# Shaping a minibinder against a cytokinin phosphoribohydrolase

Our target is cytokinin riboside 5'-monophosphate phosphoribohydrolase from Bacteroidaceae: MEKIGIFCSASENIDKMYFESARRIGEWIGQTGKTLIYGGANLGLMECVARTVKENGGKVIGVVPTKLEENGRVSSLLDEVIHTRNLSDRKDIMTEKSDVLVALPGGVGTLDEVFHVIAAASIGYHHKKVIFYNEYGFYNELLKALKTLEEKGFARQPFSTYYEIANTPDELKEKIN

We start from this 63-residue minibinder: SNYDSLEEVLRLALDFAMASEGNDDDDEARAEFFAFARGKGYDDEDYKQDAFDMYKAFRKMLS

Predicted complex (target, then binder):
């Protein structure tokens, strides 16, 4: 898997441990000569991972809605920009262009993105691997709640069959390789 | 249909999280969430409670 799709926070006001985590992942992507596919924003973990990938020899492709580009919110680091009509189109193009999709820590926007991709897999639109990167247990409460809803019968087939969990950098590397 | 896939529960909780500034009072947050869910056409009390519990998991994750 050579094209790594990443969903993550654009917030600057999060714990530095999450920036350290994103740098480790970006370093590995770059050192292995892979391509980052991401939302192209110039803030938070999004800018952090993109910068680290480039500093370590990797390629960076941003999938950018035209409105965000007009507002000056696009990273200056992009090797390629894929322009999209809207945020919904962005999610579909990121799925299409990526070999694997990874959720780093993030907020409701990251959840919206990763659940969109998982739901698309569940109805057969794609067969790409989707991974929650759960360093420090960031997603633990979410994953527990998802399991509870699955046990209550809200999923026609086990929702957990459409995603994987990596709790360490080595687990993530193994699932991608 | 409201056979209520996991996706629909997640979407309801996410839509409220995006629309709301948040409320740390559990009873007030629940009342706000239930009103929001009714406005979307969700009337089943157990379903709304399950979706609200998912919303609370989102808030814990972000705290």
């Amino acid at each position: 898997m050579e094209k790594i799709g990443i969903f993550c926070s654009a917030s600057e006001n999060i714990d530095k441990m999450y920036f350290e985590s994103a740098r480790r992942i970006g370093e590995w992507i770059g050192q292995t000569g892979k391509t980052l596919i991401y939302g192209g924003a110039n803030l938070g973990l999004m800018e952090c991972v993109a910068r680290t990938v480039k500093e370590n020899g990797g390629k960076v492709i941003g999938v950018v809605p035209t409105k965000l580009e007009e507002n000056g919110r696009v990273s200056s680091l992009l090797d390629e920009v894929i322009h999209t009509r809207n945020l919904s189109d962005r999610k579909d193009i990121m799925t299409e262009k990526s070999d694997v999709l990874v959720a780093l820590p993030g907020g409701v926007g990251t959840l919206d993105e990763v659940f969109h991709v998982i739901a698309a897999a569940s109805i057969g639109y794609h067969h790409k691997k989707v991974i929650f990167y759960n360093e420090y247990g960031f997603y633990n409460e979410l994953l527990k709640a998802l399991k509870t809803l699955e046990e209550k019968g809200f999923a026609r087939q086990p929702f957990s069959t459409y995603y994987e969990i990596a709790n360490t950098p080595d687990e993530l590397k193994e699932k991608i390789n | 249909s409201n056979y209520d896939s996991l996706e629909e529960v997640l979407r309801l909780a996410l839509d409220f999280a995006m629309a709301s500034e948040g409320n740390d009072d559990d009873d007030e947050a629940r009342a706000e969430f239930f009103a929001f869910a009714r406005g979307k056409g969700y009337d089943d009390e157990d379903y709304k409670q399950d979706a609200f519990d998912m919303y609370k998991a989102f808030r814990k994750m972000l705290s």

Let's get to know the site. The target's helices present a hydrophobic surface that includes Val108, Leu111, Phe115, Leu142, Leu146 and Leu149, with the charged Asp112, Glu141 and Lys152 nearby. A neighboring loop carries Phe154, Ala155 and Arg156. The binder meets this surface mainly with helices 1 and 3.

Every structure here is computed, and every outcome comes from comparing predicted interfaces, with nothing measured. Each variant is built on the best design so far, which we call the baseline.

## Leu14Ser

The Leu14Ser variant gives a large loss in predicted affinity. Leu14, on binder helix 1, nestles against the target's Val108, Leu111, Asp112 and Phe115. With serine, the binder has no reliable placement, so we have no new contacts to inspect. A small polar side chain probably cannot fill leucine's space, and we keep the starting design.

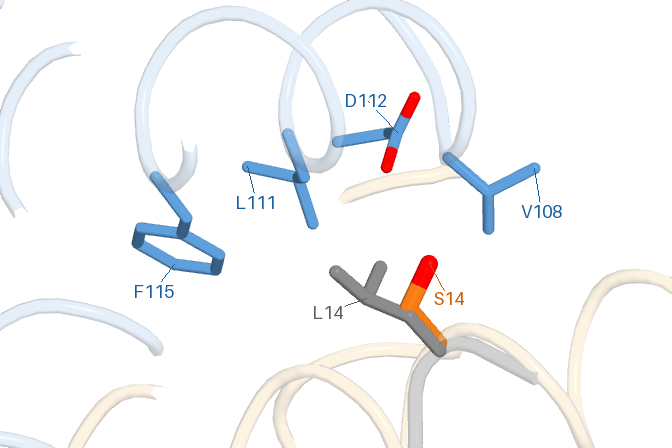
Leu14Ser is laid onto the earlier pose, with the old side chain gray, the new one orange, and target Val108, Leu111, Asp112 and Phe115 blue. Each close-up shows one of several predicted models, with close polar atoms joined by dashes; a bond that most other predictions lack is treated as absent in the text.

## Ser5Met and Leu14Met

The modelled interaction of the Ser5Met and Leu14Met variant loses much strength against the baseline. The binder's Ser5, in a loop, only brushes target Phe154, so Leu14 has more to lose. Methionine is hydrophobic but longer and unbranched, and it may fit less well. With the pose uncertain and the replacements paired, we cannot blame either alone.

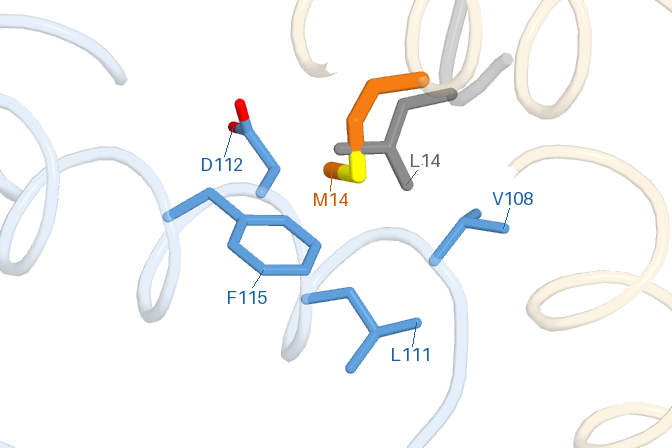
Leu14Met is shown with target Val108, Leu111, Asp112 and Phe115.

## Leu14His

The predicted affinity of Leu14His, set against the baseline, comes out far behind. No dependable arrangement replaces leucine's packing. Histidine has bulk, but its flat, polar ring probably suits this mostly hydrophobic patch poorly.

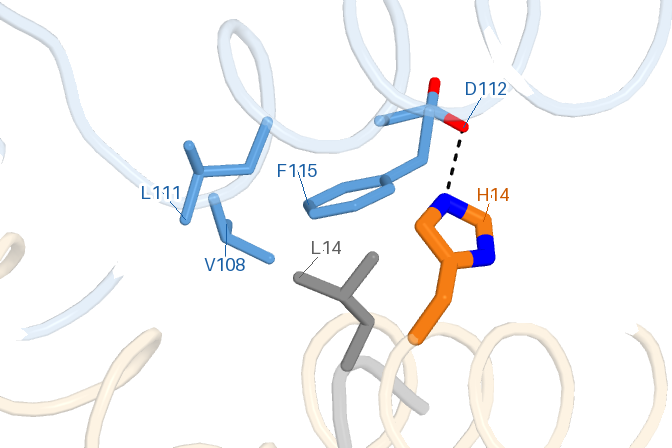
Leu14His appears beside target Val108, Leu111, Asp112 and Phe115.

## Leu10Arg

Leu10Arg is predicted to be strongly unfavorable for binding. Leu10 lies a turn from Leu14 on binder helix 1, touching the target's Phe115, Leu146 and Phe159. Arginine would bring a long, charged side chain among these nonpolar groups, which may be why the variant finds no convincing pose.

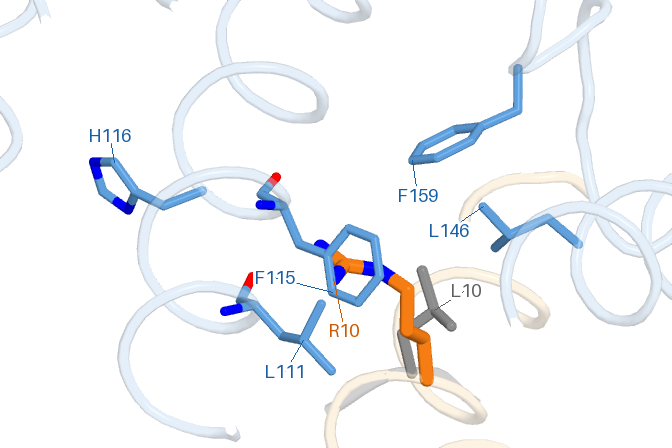
Leu10Arg is overlaid on the earlier pose, near target Phe115, Leu146 and Phe159.

## Leu6Pro

Leu6Pro brings a loss in predicted affinity. Early in binder helix 1, Leu6 contacts target Leu149, Phe154, Ala155 and Phe159, and makes a backbone hydrogen bond with Phe154. Proline has less reach and no amide hydrogen, so it could disturb both kinds of contact, although the new pose is too uncertain to tell.

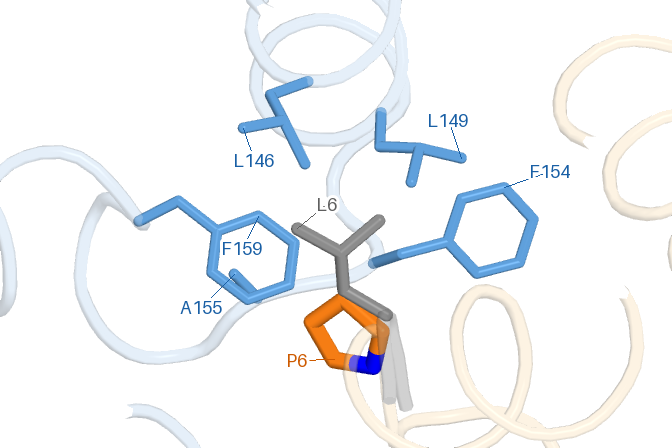
Leu6Pro is shown with target Leu149, Phe154, Ala155 and Phe159.

## Glu7Ala and Arg11Val

With Glu7Ala and Arg11Val together, the computed interaction is far weaker than the baseline's. On binder helix 1, Glu7 rests against target Ala119, while Arg11 forms a salt bridge with target Asp112. Valine cannot make that bridge, which is a plausible cause, but the variant has no settled pose and neither replacement is tested alone.

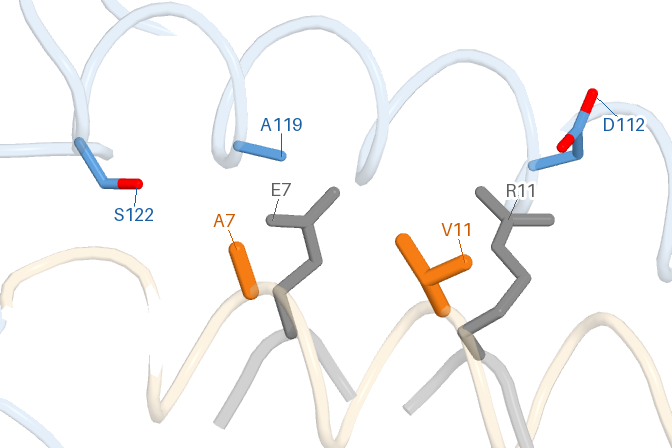
Glu7Ala and Arg11Val appear with target Asp112, Ala119 and Ser122.

## Phe58Leu

In predicted affinity, Phe58Leu comes out far ahead of the baseline. On binder helix 3, phenylalanine contacts target Leu111, Phe115 and Leu142, and leucine retains only Phe115. But consider its neighbors: the binder's Met54 now reaches target Leu142, Ala57 reaches Glu141, and Leu62 reaches Leu111. On helix 1, meanwhile, Leu6 lets go of target Leu149, and Leu10 of Leu146 and Phe159.

We can infer that the smaller side chain lets helix 3 settle more comfortably, outweighing those losses. This variant becomes our baseline.

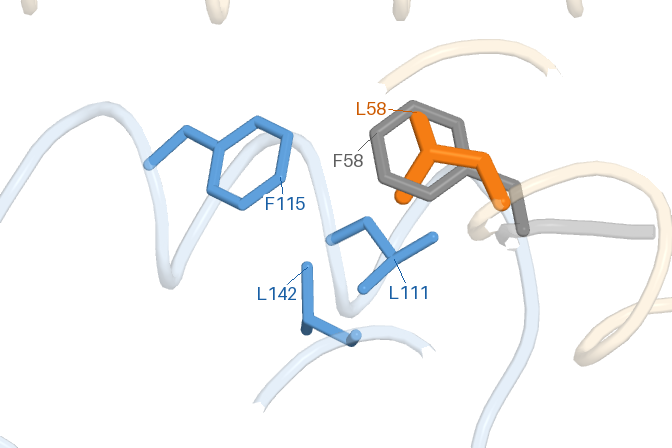
Phe58Leu is shown with target Leu111, Phe115 and Leu142.

## Asp43Gln

Asp43Gln has essentially no effect on predicted binding. Neither residue makes a lasting target contact from this binder loop, so the charge seems to matter little. We stay with Asp43.

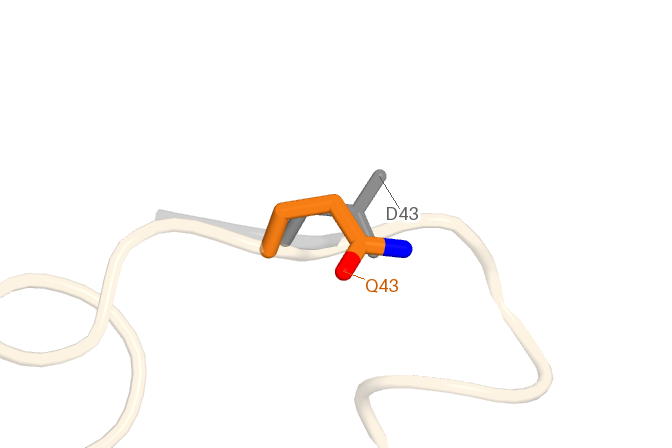
Asp43Gln is shown with no target residue close enough to draw.

## Ala57Asn

For Ala57Asn, the prediction is a large loss of affinity. Ala57, on binder helix 3, sits against target Glu141. A larger, polar side chain may crowd that close approach, though we have no trustworthy pose to confirm it.

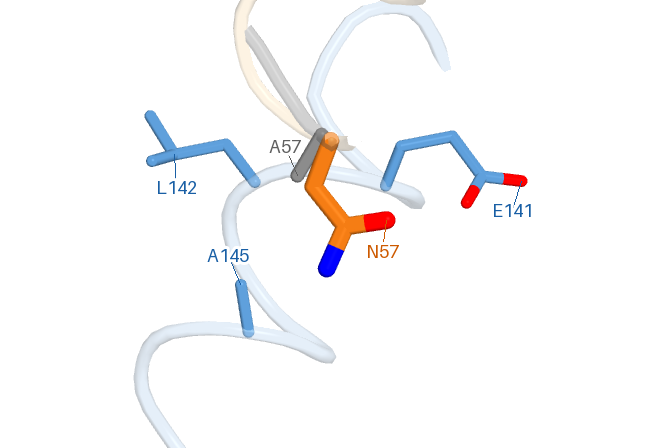
Ala57Asn is laid onto the earlier pose beside target Glu141, Leu142 and Ala145.

## Leu10Phe and Ala57Tyr

The interaction made by the Leu10Phe and Ala57Tyr variant is expected to weaken greatly. In the baseline, binder Leu10 touches target Phe115, and Ala57 touches target Glu141. With both enlarged to aromatic rings, the binder's placement becomes uncertain. Crowding at either position, or both, could be responsible.

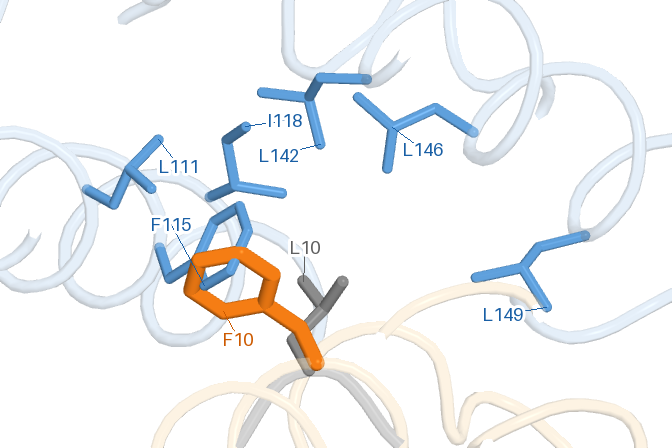
Leu10Phe is overlaid on the earlier pose among target Leu111, Phe115, Ile118 and Leu146.

## Leu14His on the Leu58 baseline

Set against this baseline, Leu14His again comes out far behind in predicted affinity. The binder's Leu14 has the same target partners as before, and histidine again leaves the complex poorly defined. The change on helix 3 apparently does nothing to accommodate a polar ring here.

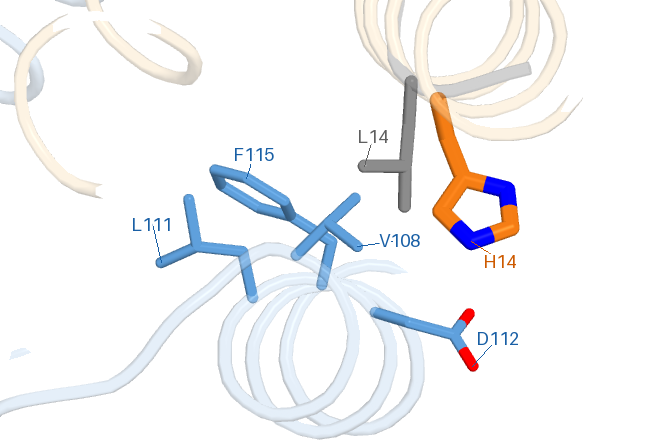
Leu14His is drawn with target Val108, Leu111, Asp112 and Phe115.

## Tyr3Gln and Leu14Phe

Tyr3Gln with Leu14Phe is strongly unfavorable for modelled binding. The binder's loop residue Tyr3 leans on target Ile123 and Arg156, and glutamine removes its ring. Phenylalanine keeps position 14 hydrophobic but may be too bulky. No reliable pose emerges, and we cannot separate the two effects.

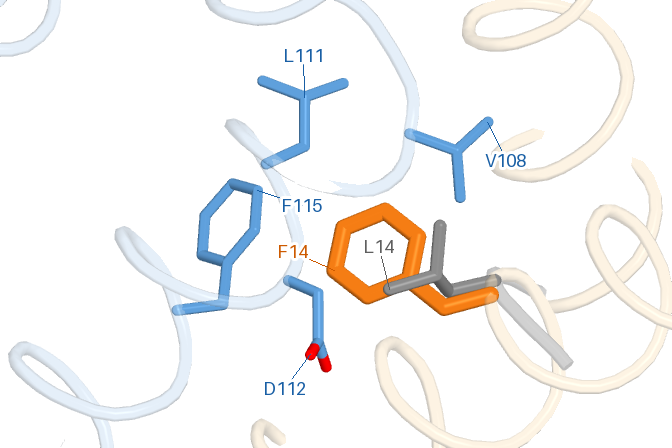
Leu14Phe appears among target Val108, Leu111, Asp112 and Phe115.

## Leu62Val

Leu62Val produces a steep drop in predicted affinity. Near the end of binder helix 3, Leu62 contacts target Gly107 and Leu111, while the valine variant cannot be placed with confidence. Valine is shorter and less comfortable in a helix, and either property could matter.

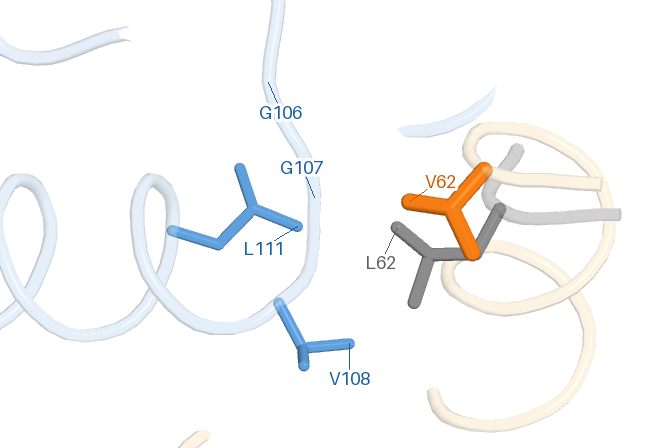
Leu62Val is shown with target Gly106, Gly107, Val108 and Leu111.

## Glu7Gly and Asp46Glu

The predicted interaction of the Glu7Gly and Asp46Glu variant gains a great deal of strength over the baseline. Where the binder's Glu7 rests on target Ala119, glycine merely grazes Ala119 and Ser122. Position 46, on binder helix 3, has no consistent target contact before or after.

The new contacts appear in the binder's opening loop. Asn2 hydrogen-bonds to the backbone of target Lys152, Asp4 lies against target Arg156, and Ser5 forms a backbone hydrogen bond with target Phe154. Binder Val9, however, loses target Leu149. Glycine may give the loop freedom to approach, but the credit belongs to the pair, and we carry both forward.

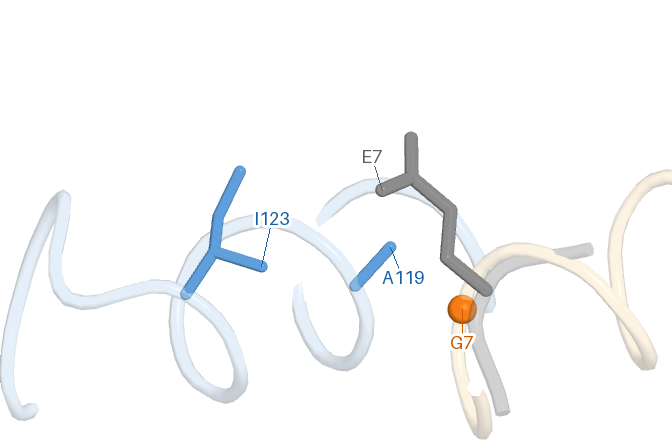
Glu7Gly is shown near target Ala119 and Ile123.

## Asp4Tyr and Asp50Ala

Asp4Tyr with Asp50Ala comes out behind the new baseline in computed affinity. The binder's Asp4 forms a salt bridge with target Arg156, whereas tyrosine finds no stable partner. On helix 3, Asp50 bridges to target Lys152 and touches Phe154, and alanine keeps only Phe154.

The hydrogen bonds from binder Asn2 and Ser5 also disappear, although Val9 regains target Leu149. Lost charge pairing is a likely explanation, but we cannot say which aspartate matters more. We keep both.

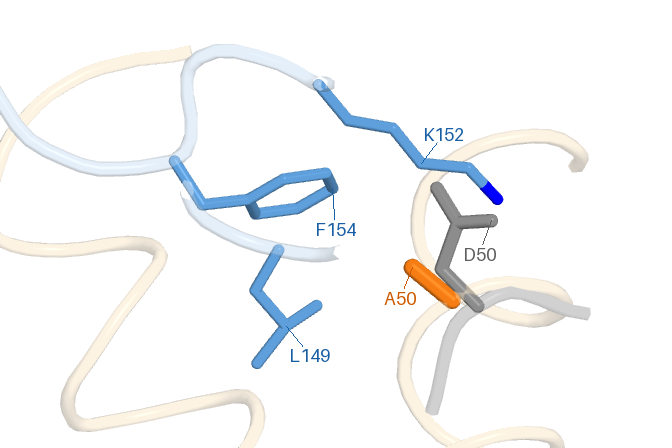
Asp50Ala appears with target Leu149, Lys152 and Phe154.

## Tyr47Phe

Tyr47Phe has no appreciable effect on predicted binding. Either ring, on binder helix 3, lies against target Phe154, suggesting that the hydroxyl is dispensable. Elsewhere, binder Val9 gains a contact while Asn2, Leu10 and Met61 give some up. The baseline keeps Tyr47.

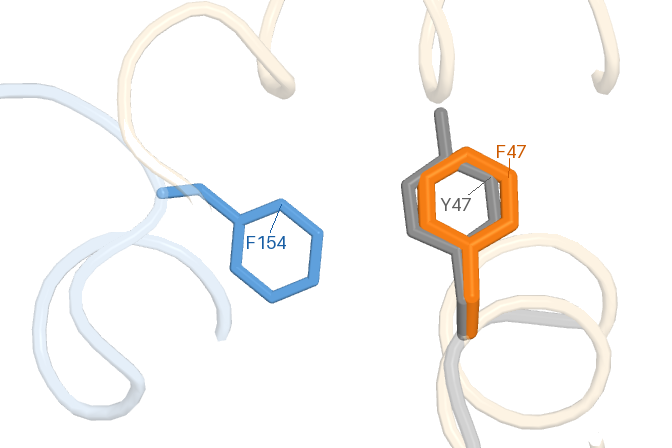
Tyr47Phe is shown beside target Phe154.

## What this target wants

The best design overall carries Glu7Gly, Asp46Glu and Phe58Leu, and is predicted to bind far better than the start: SNYDSLGEVLRLALDFAMASEGNDDDDEARAEFFAFARGKGYDDEEYKQDAFDMYKALRKMLS

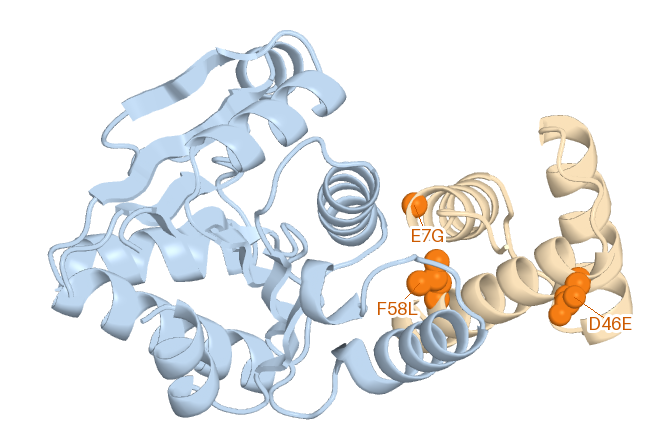
The final complex has the target in pale blue and the binder in pale orange, with orange spheres marking Glu7Gly, Asp46Glu and Phe58Leu.

So what should we take away? On binder helix 1, the predictions favor leucines at positions 6, 10 and 14, covering the target from Phe154 across Phe115 to Val108. On helix 3, they favor leucine over phenylalanine at 58, a small alanine at 57 and leucine at 62. Met54 and Met61 extend that hydrophobic face, though neither is varied here, and either tyrosine or phenylalanine serves at 47.

Around this core, the favored design pairs binder Asp4, Arg11 and Asp50 with target Arg156, Asp112 and Lys152, respectively. It also has Gly7, introduced alongside Glu46, and an opening loop that hydrogen-bonds to the target's backbone. The predictions argue against giving up those charge pairs, placing proline at 6, putting polar or charged groups at 10 or 14, and adding bulk where the helices already sit close to the target.